The target was a DUF4406 domain-containing protein from Treponema, and the binder was a nanobody. The site was a largely helical surface with an adjoining loop, where aromatic and aliphatic side chains lay among charged ones.

Target sequence: MIVYISGPITGIKNNNTEAFYKMEKALKKSFEKLPYFKIVNPQRLAIRVDAYFKEISRVLKKEKRPRWEDYMRACIAELAGCSHVVVLENYKKSKGVKVELFLAKLLGIPIFFSLEELRNNYKKF

Starting nanobody sequence: QLQLVESGGGLVQAGGSMRLSCAASRNVARSILGWHRQAPGKQRELVAKIFRSDTDYADSVKGRFTISRDNTKNTVYLQMNSLKVEDTAVYYCAALTFEGIKTYWGQGTQVTVSS

Predicted complex (target, then binder):
């Protein structure tokens, strides 16, 4: 089970970091005993994108900052390898979440709007 | 692992032109791509690099060499015009990638400019 955390980032305090890591902790607690369990957290991907652009800036001797599409490309690439999507609250106005949910539907990746919904789906087996 | 394979090298007369190609084994659209060269007895030097639409050239090749990329083919090119004997070297393709934040190198292609 490889779970993608989808949630709003733009226009929220601290890019909604607290909500993403809270869900990550809850997912670990719920599923840590599963073989091959993995979480894809967009906040951790963003840190890697920032580190990459820091190296790009060093090599080019020019400041290069990530754009929204740089973060989104990294997230979409990881989403394509996920088996489940869990959506954070207050997602309905998020452009990033809309894109992720559209792609998840297109790829046949099941979408859950709470951890409890995901836990209930797993328990049915 | 990313693999880079250079081609298009060979013998050319001074004043001539040559186009080098470097094919990547996977997507390099987000990478810095570059060409380096190493002449006999000398250190490897940067020739050209490209990131998105940003290009940069060594002073010795400015106005003569053009770096470009085709993301649909995962390929970077070096168009070399007005070639000089001093351009004789092994030319290496390089890519700085997001995965591992690491530089990958090709095995090189020989360019020989005869007078």
């Amino acid at each position: 089970m490889i779970v993608y955390i989808s949630g709003p980032i733009t226009g929220i305090k601290n890019n909604n970091t607290e909500a993403f890591y809270k869900m990550e902790k809850a997912l670990k607690k719920s599923f840590e005993k599963l073989p091959y369990f993995k979480i894809v957290n967009p906040q951790r991907l963003a840190i890697r994108v920032d580190a990459y652009f820091k190296e790009i800036s060093r090599v080019l001797k020019k400041e290069k900052r990530p754009r929204w599409e740089d973060y989104m490309r990294a997230c979409i690439a990881e989403l394509a390898g996920c088996s489940h999507v869990v959506v954070l609250e207050n997602y309905k106005k998020s452009k990033g979440v809309k894109v992720e949910l559209f792609l998840a539907k297109l790829l046949g990746i099941p979408i859950f709007f709470s951890l409890e919904e995901l836990r209930n789906n797993y328990k049915k087996f | 692992q990313l693999q880079l394979v250079e081609s298009g090298g060979g013998l050319v007369q001074a004043g001539g032109s040559m186009r080098l190609s470097c094919a990547a084994s996977r997507n390099v659209a987000r990478s810095i791509l570059g060409w380096h060269r190493q002449a006999p007895g000398k250190q490897r030097e940067l020739v050209a690099k490209i990131f998105r639409s940003d290009t940069d050239y060594a002073d010795s090749v400015k106005g003569r060499f053009t770096i470009s990329r085709d993301n649909t083919k995962n390929t970077v090119y070096l168009q070399m015009n007005s070639l000089k004997v001093e351009d004789t070297a092994v030319y290496y393709c390089a890519a700085l990638t997001f995965e591992g934040i690491k530089t990958y190198w090709g095995q090189g292609t020989q360019v020989t400019v005869s007078s």

All structures and binding outcomes described here came from a structure prediction model, and none was measured. Residues were numbered sequentially along each chain, without an antibody numbering scheme.

In the starting complex, the nanobody's CDR3 residues Leu96, Phe98 and Ile101 covered the target helix around Tyr52. Binder residues Ile32, Lys49 and Phe51 met the patch formed by target Ile56, Val59 and Leu60. Binder Arg30 lay against target Arg73, while binder Arg52 and Asp54 formed salt bridges with target Asp70 and Lys64, respectively. Each mutant was compared with the parent sequence, meaning the best design up to that point.

The first mutant had valine in place of Phe51 in CDR2, and predicted binding was weaker. The phenyl ring had rested on target Ile56 and Leu60, whereas the valine mutant could not be placed on the target with confidence. Valine probably lacked the reach to cover the same surface.

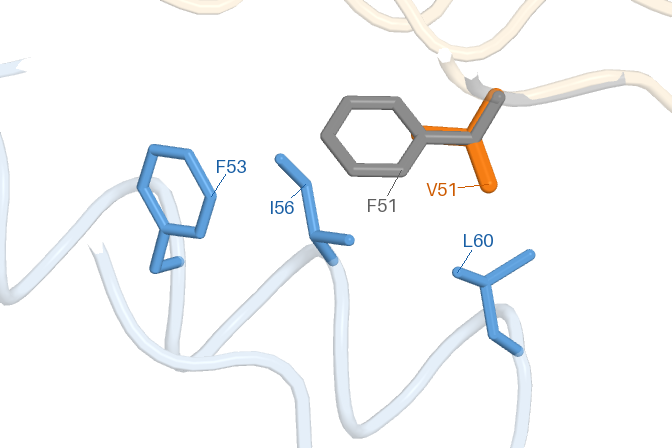
Valine in place of Phe51, laid onto the parent's pose near target Phe53, Ile56 and Leu60, with the old side chain gray, the new one orange and target residues blue. Throughout, dashed lines are the polar contacts of just the one model drawn; the text follows the consensus of the predictions, so the two can differ.

Aspartate in place of Gly100 in CDR3 was disfavored by the calculation. The glycine had no consistent contact with the target, so lost contacts did not explain why the mutant's docking became uncertain. The loop may have needed glycine's backbone freedom, or tolerated a negative charge poorly.

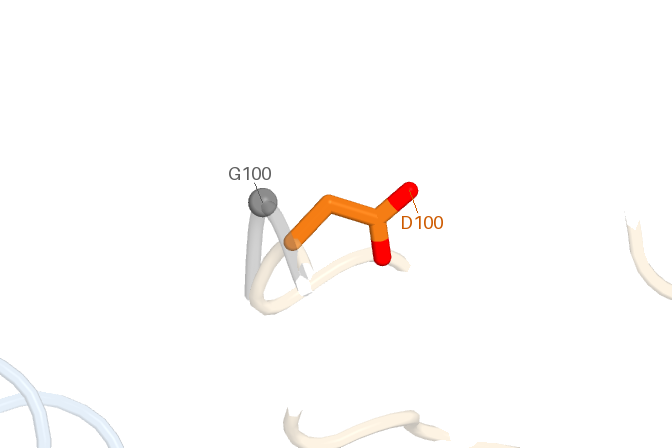
Aspartate in place of Gly100, with no target residue near enough to be drawn.

With tryptophan in place of Ile101, also in CDR3, the predicted effect was negative. Isoleucine had fitted against target Ala51, Tyr52 and Glu55, and the model found no reliable arrangement once it was replaced. The indole may have been too bulky for that part of the helix.

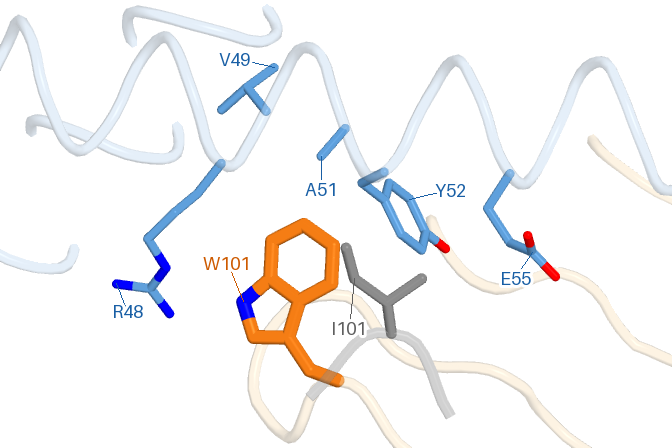
Tryptophan in place of Ile101, with target Arg48, Val49, Ala51, Tyr52 and Glu55.

Isoleucine in place of Phe51 was predicted to be deleterious. As with valine, a complex with the ring against target Ile56 and Leu60 gave way to an uncertain one. Hydrophobic character alone seemed insufficient, perhaps because a branched chain could not reproduce the ring's flat face.

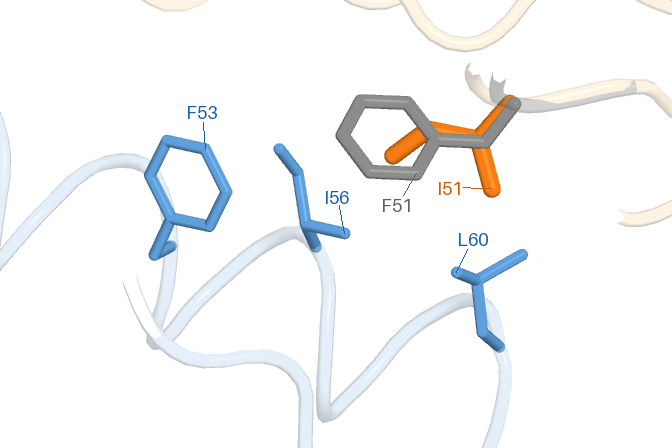
Isoleucine in place of Phe51, laid onto the parent's pose, with target Phe53, Ile56 and Leu60.

A mutant with lysine in place of Ser31 in CDR1 and histidine in place of Phe51 was less likely to bind, by the model. Serine had only grazed target Tyr52, while phenylalanine had covered Ile56 and Leu60, and the mutant had no dependable binding geometry. A polar ring on a nonpolar patch, or an added positive charge near a site rich in basic residues, could each have been responsible.

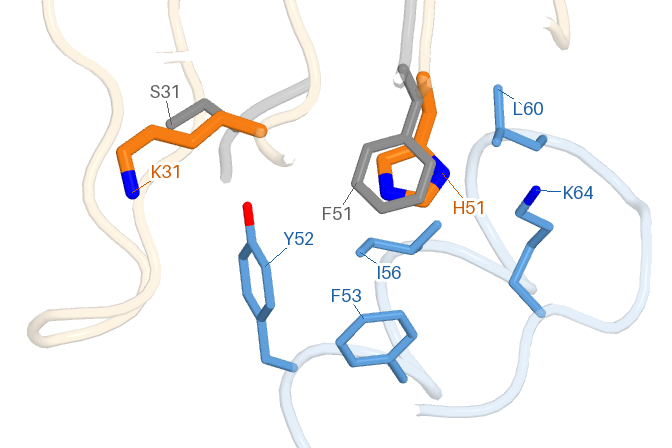
Histidine in place of Phe51 and lysine in place of Ser31, with target Tyr52, Phe53, Ile56, Leu60 and Lys64.

Tyrosine in place of Arg52 in CDR2, together with leucine in place of Ile101, was predicted to be neutral. The tyrosine made no lasting contact, giving up the salt bridge to target Asp70 but also removing a like charge near target Arg67. The nanobody shifted, and its Leu101 lay against target Arg48, Val49 and Tyr52. Binder Lys49 gained a salt bridge to target Glu55, while binder Ile32 traded Val59 and Leu60 for Glu55. Gains and losses apparently balanced, and the parent sequence was kept.

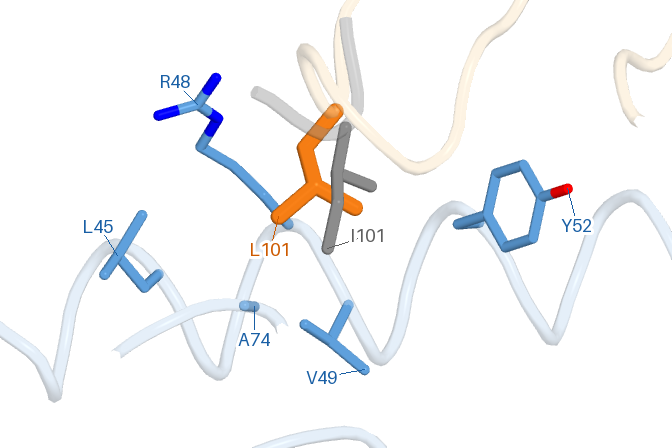
Leucine in place of Ile101, with the old binder laid onto the new pose near target Leu45, Arg48, Val49, Tyr52 and Ala74.

Valine in place of Ile32 in CDR1 and leucine in place of Phe98 in CDR3 together left predicted binding about the same. Valine kept target Ile56 but lost Val59 and Leu60, and leucine kept target Val49 and Tyr52 but lost Arg48. New packing of binder Leu96 against target Tyr52 may have compensated. The pair was not carried forward.

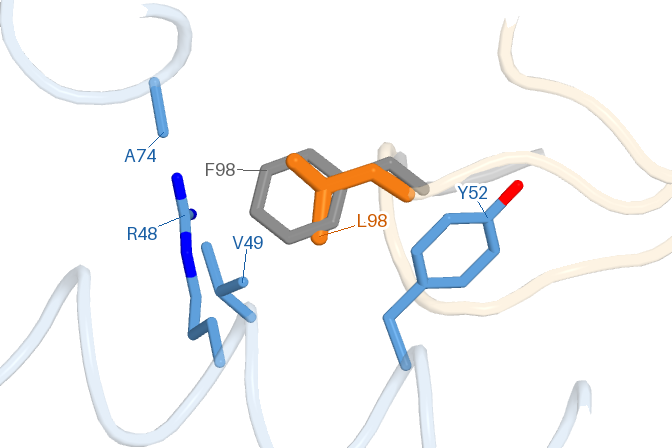
Leucine in place of Phe98, with target Arg48, Val49, Tyr52 and Ala74.

For tryptophan in place of Phe51, the predicted effect was negative. The model no longer settled on a trustworthy complex, so aromaticity alone did not preserve the fit against target Ile56 and Leu60. With both smaller and larger hydrophobic residues disfavored, the position appeared to need phenylalanine's particular size and shape.

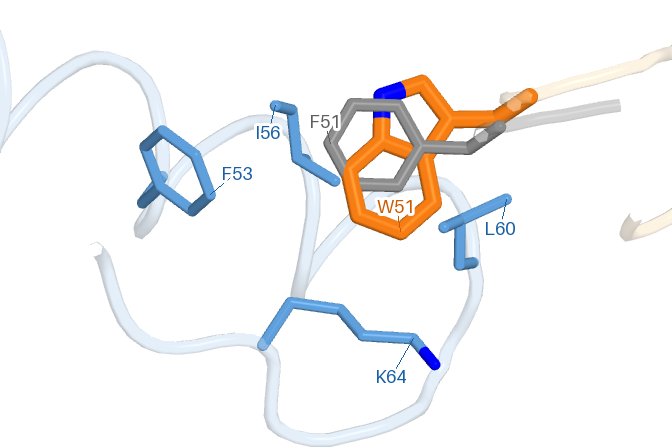
Tryptophan in place of Phe51, with target Phe53, Ile56, Leu60 and Lys64.

Leucine in place of both Arg30 in CDR1 and Arg52 was disfavored by the calculation. Arg30 had lain along target Arg73 and made a backbone hydrogen bond to target Tyr52, and Arg52 had paired with target Asp70. The mutant's placement was too uncertain to assign contacts. Losing the packing and the salt bridge may have outweighed any relief from charge repulsion, though neither substitution could be blamed individually.

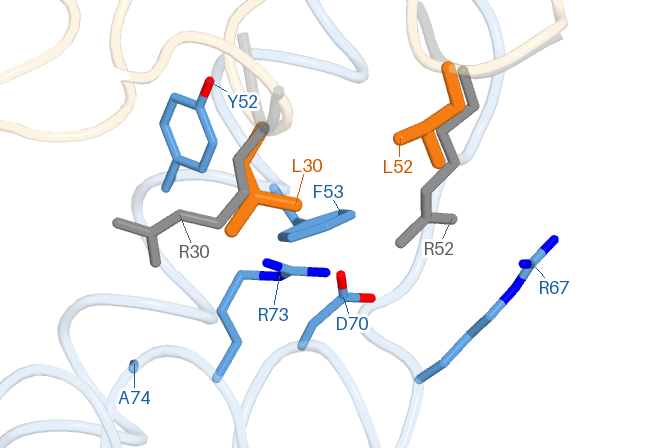
Leucine in place of Arg30 and Arg52, laid onto the parent's pose, with target Tyr52, Phe53, Arg67, Asp70, Arg73 and Ala74.

With methionine in place of Thr97 in CDR3, predicted binding was much stronger. Both residues only brushed target Tyr52, so direct contact did not account for the gain. The flanking binder residues did change, with Leu96 now lying against target Tyr52 and Phe98 reaching target Ala74. Methionine may therefore have helped the loop seat its neighbors. This mutant became the parent sequence.

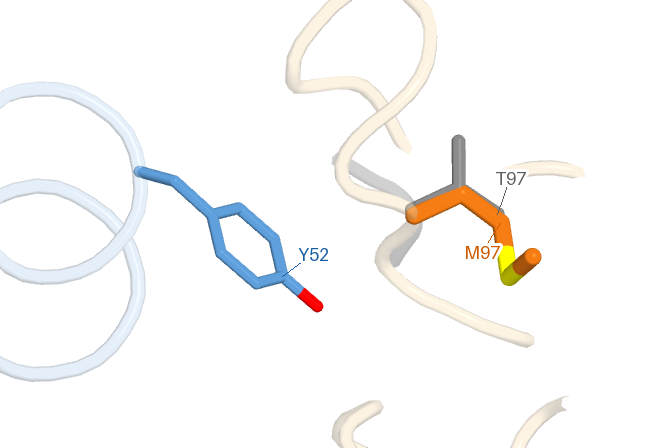
Methionine in place of Thr97, with target Tyr52.

Tyrosine in place of Arg30 was predicted to be neutral. It preserved the backbone hydrogen bond to target Tyr52 and the packing against target Arg73, while removing a positive charge near target Arg67 and Arg73. That repulsion seemed to have cost little, and the parent sequence stayed as it was.

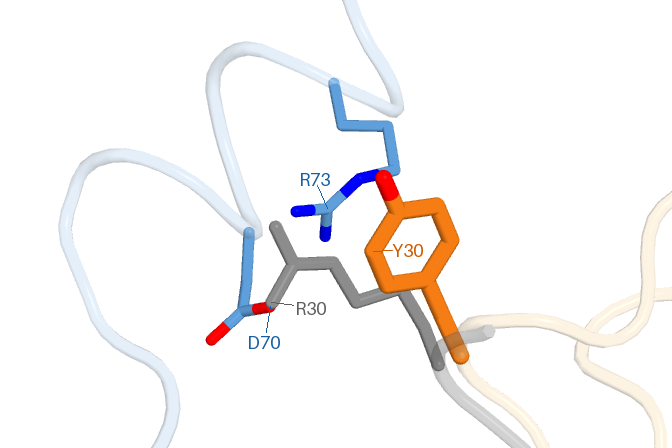
Tyrosine in place of Arg30, with target Asp70 and Arg73.

Valine in place of Ile32, this time alone, was favored by the calculation. Isoleucine had touched target Ile56, Val59 and Leu60, whereas valine touched only Ile56, so the contacts offered no clear explanation. A smaller side chain may have eased crowding. The earlier neutral mutant with this valine had also carried Leu98 and lacked Met97, and either difference could have masked a benefit. Val32 joined Met97 in the parent sequence.

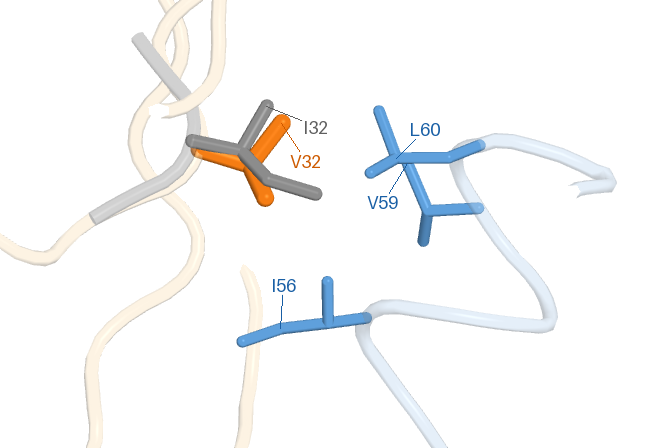
Valine in place of Ile32, with target Ile56, Val59 and Leu60.

Phenylalanine in place of Arg30 made the nanobody neither more nor less likely to bind, by the model. The ring lay against target Arg73 without arginine's like charge, and the backbone regained a hydrogen bond to target Tyr52 that this parent lacked. These changes were apparently too small to matter, and arginine was retained.

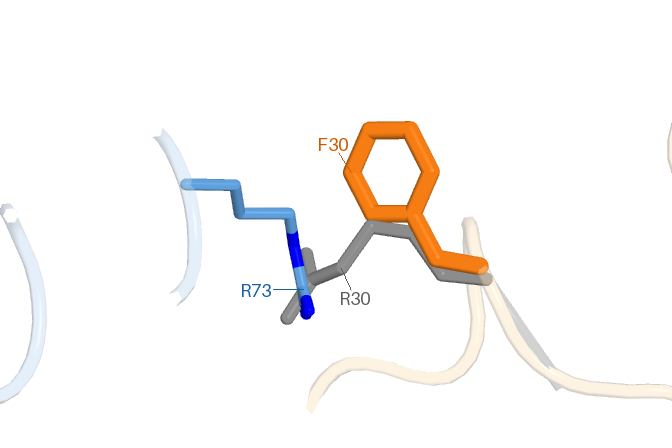
Phenylalanine in place of Arg30, with target Arg73.

Aspartate in place of Ser31, combined with isoleucine in place of Met97, was predicted to be deleterious. Aspartate turned a glancing contact with target Tyr52 into a hydrogen bond, binder Lys49 gained packing against target Val59, and position 97 still only skimmed Tyr52. None of this explained the decline. Isoleucine, β-branched like the original threonine, may have suited the loop less well than methionine, or aspartate may have paid a price for shedding water.

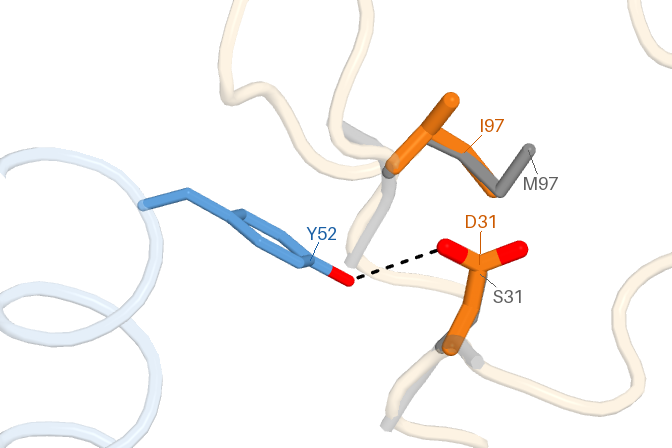
Aspartate in place of Ser31 and isoleucine in place of Met97, with target Tyr52.

Tyrosine in place of Arg30, now on the parent containing Val32, had no appreciable predicted effect. Like phenylalanine, it kept the contact with target Arg73, removed the like charge and restored the backbone hydrogen bond to target Tyr52. The position appeared to accept arginine or an aromatic ring about equally, and the parent sequence was unchanged.

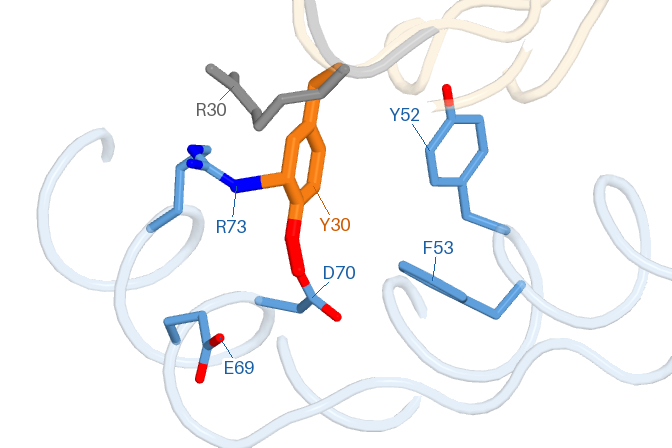
Tyrosine in place of Arg30, with target Tyr52, Phe53, Glu69, Asp70 and Arg73.

When tyrosine in place of Arg30 was paired with leucine in place of Asp56 in CDR2, the predicted effect was positive. Aspartate had made no stable contact, but leucine lay against target Leu60 and Lys61, and Tyr30 now packed against target Tyr52 and Phe53 as well as Arg73. Binder Val32 and Lys49 gained packing against target Val59, although Lys49 lost its hydrogen bond to that residue's backbone and its contact with Leu60. Since tyrosine alone had been neutral on the same parent, the gain pointed to leucine extending the hydrophobic interface, possibly in cooperation with the tyrosine. Both substitutions entered the parent sequence.

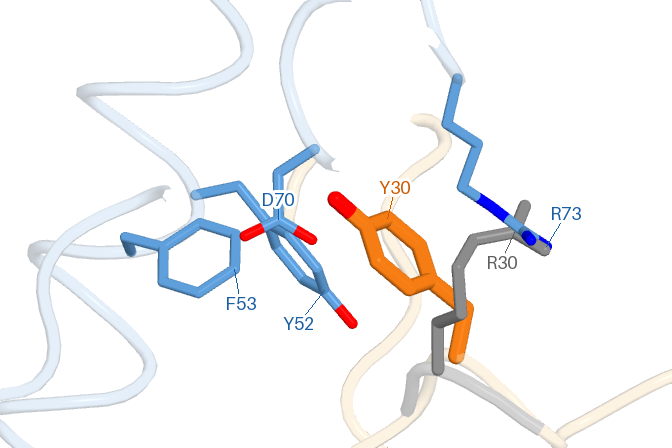
Tyrosine in place of Arg30, with target Tyr52, Phe53, Asp70 and Arg73.

Histidine in place of Arg52 was neither favored nor disfavored by the calculation. The salt bridge to target Asp70 disappeared and histidine found no regular partner, but binder Tyr30 formed a hydrogen bond to Asp70, which may have offset the loss. The parent sequence kept its arginine.

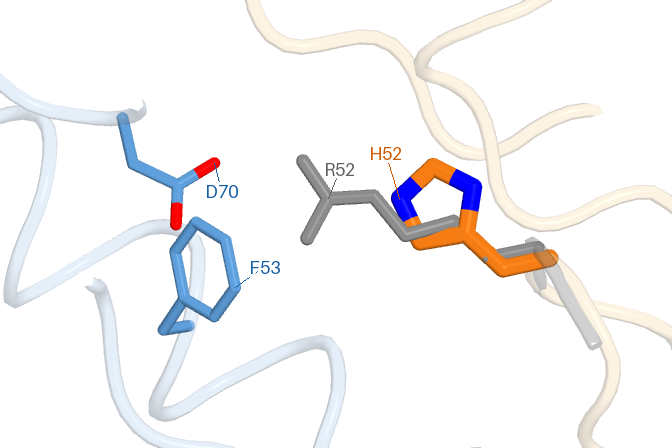
Histidine in place of Arg52, with target Phe53 and Asp70.

With aspartate in place of Leu56 and phenylalanine in place of Ile101, predicted binding was much weaker. Position 56 lost its hold on target Leu60 and Lys61, while phenylalanine kept target Ala51 and Tyr52 and exchanged Glu55 for Arg48. Binder Lys49 recovered its earlier contacts, but binder Tyr30 and Val32 lost their packing against target Tyr52 and Val59, respectively. Removing the leucine probably contributed, and extra bulk at position 101 may have too, but their shares could not be separated.

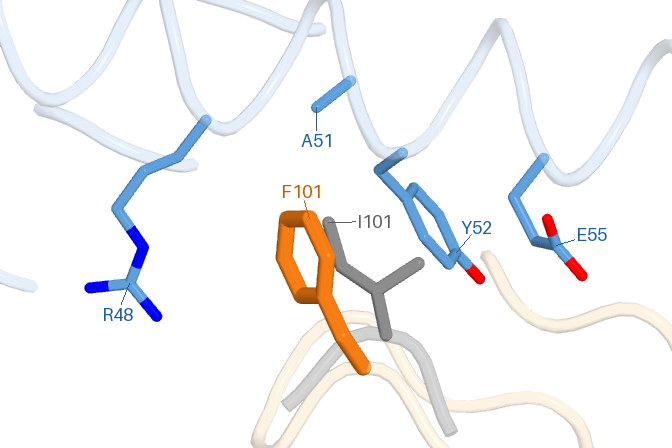
Phenylalanine in place of Ile101, with target Arg48, Ala51, Tyr52 and Glu55.

The best design in the series carried tyrosine in place of Arg30, valine in place of Ile32, leucine in place of Asp56 and methionine in place of Thr97. Its interface was modelled with confidence, and its predicted binding was much stronger than that of the starting nanobody.

Final nanobody sequence: QLQLVESGGGLVQAGGSMRLSCAASRNVAYSVLGWHRQAPGKQRELVAKIFRSDTLYADSVKGRFTISRDNTKNTVYLQMNSLKVEDTAVYYCAALMFEGIKTYWGQGTQVTVSS

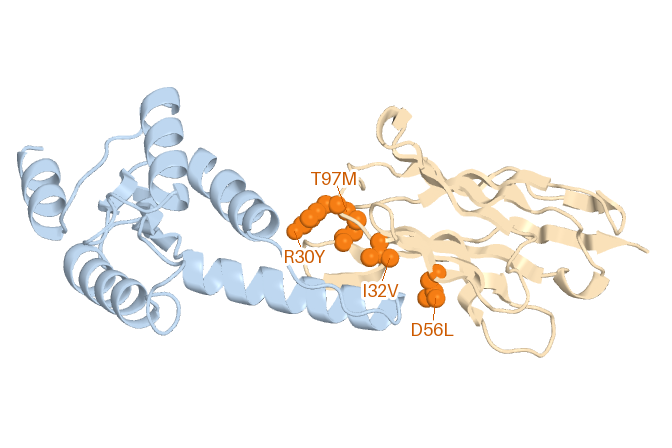
The whole final complex, with the target pale blue, the binder pale orange and the side chains that differ from the start as orange spheres.

Overall, the predictions favored closely fitted hydrophobic cover along the target from Arg48 to Lys61. Around target Tyr52, this came from binder Leu96, Phe98 and Ile101, with methionine preferred at position 97 despite its slight direct contact. Over target Phe53, Ile56, Val59 and Leu60, the favored binder residues were phenylalanine at 51, the small valine at 32 and leucine at 56, the last tested only alongside Tyr30. Binder position 30 accepted arginine or an aromatic ring against target Arg73. At the rim, binder Asp54 paired with target Lys62 and Lys64 but was never varied, and the salt bridge from binder Arg52 to target Asp70 appeared replaceable.

The predictions disfavored every replacement tried for binder Phe51, as well as aspartate at Gly100 and tryptophan at Ile101. They also argued against leucines at both 30 and 52, Asp31 with Ile97, and Asp56 with Phe101, although those results applied only to the pairs. Side chain fit and the seating of CDR3 seemed to count for more in the model than adding a hydrogen bond or removing a like charge.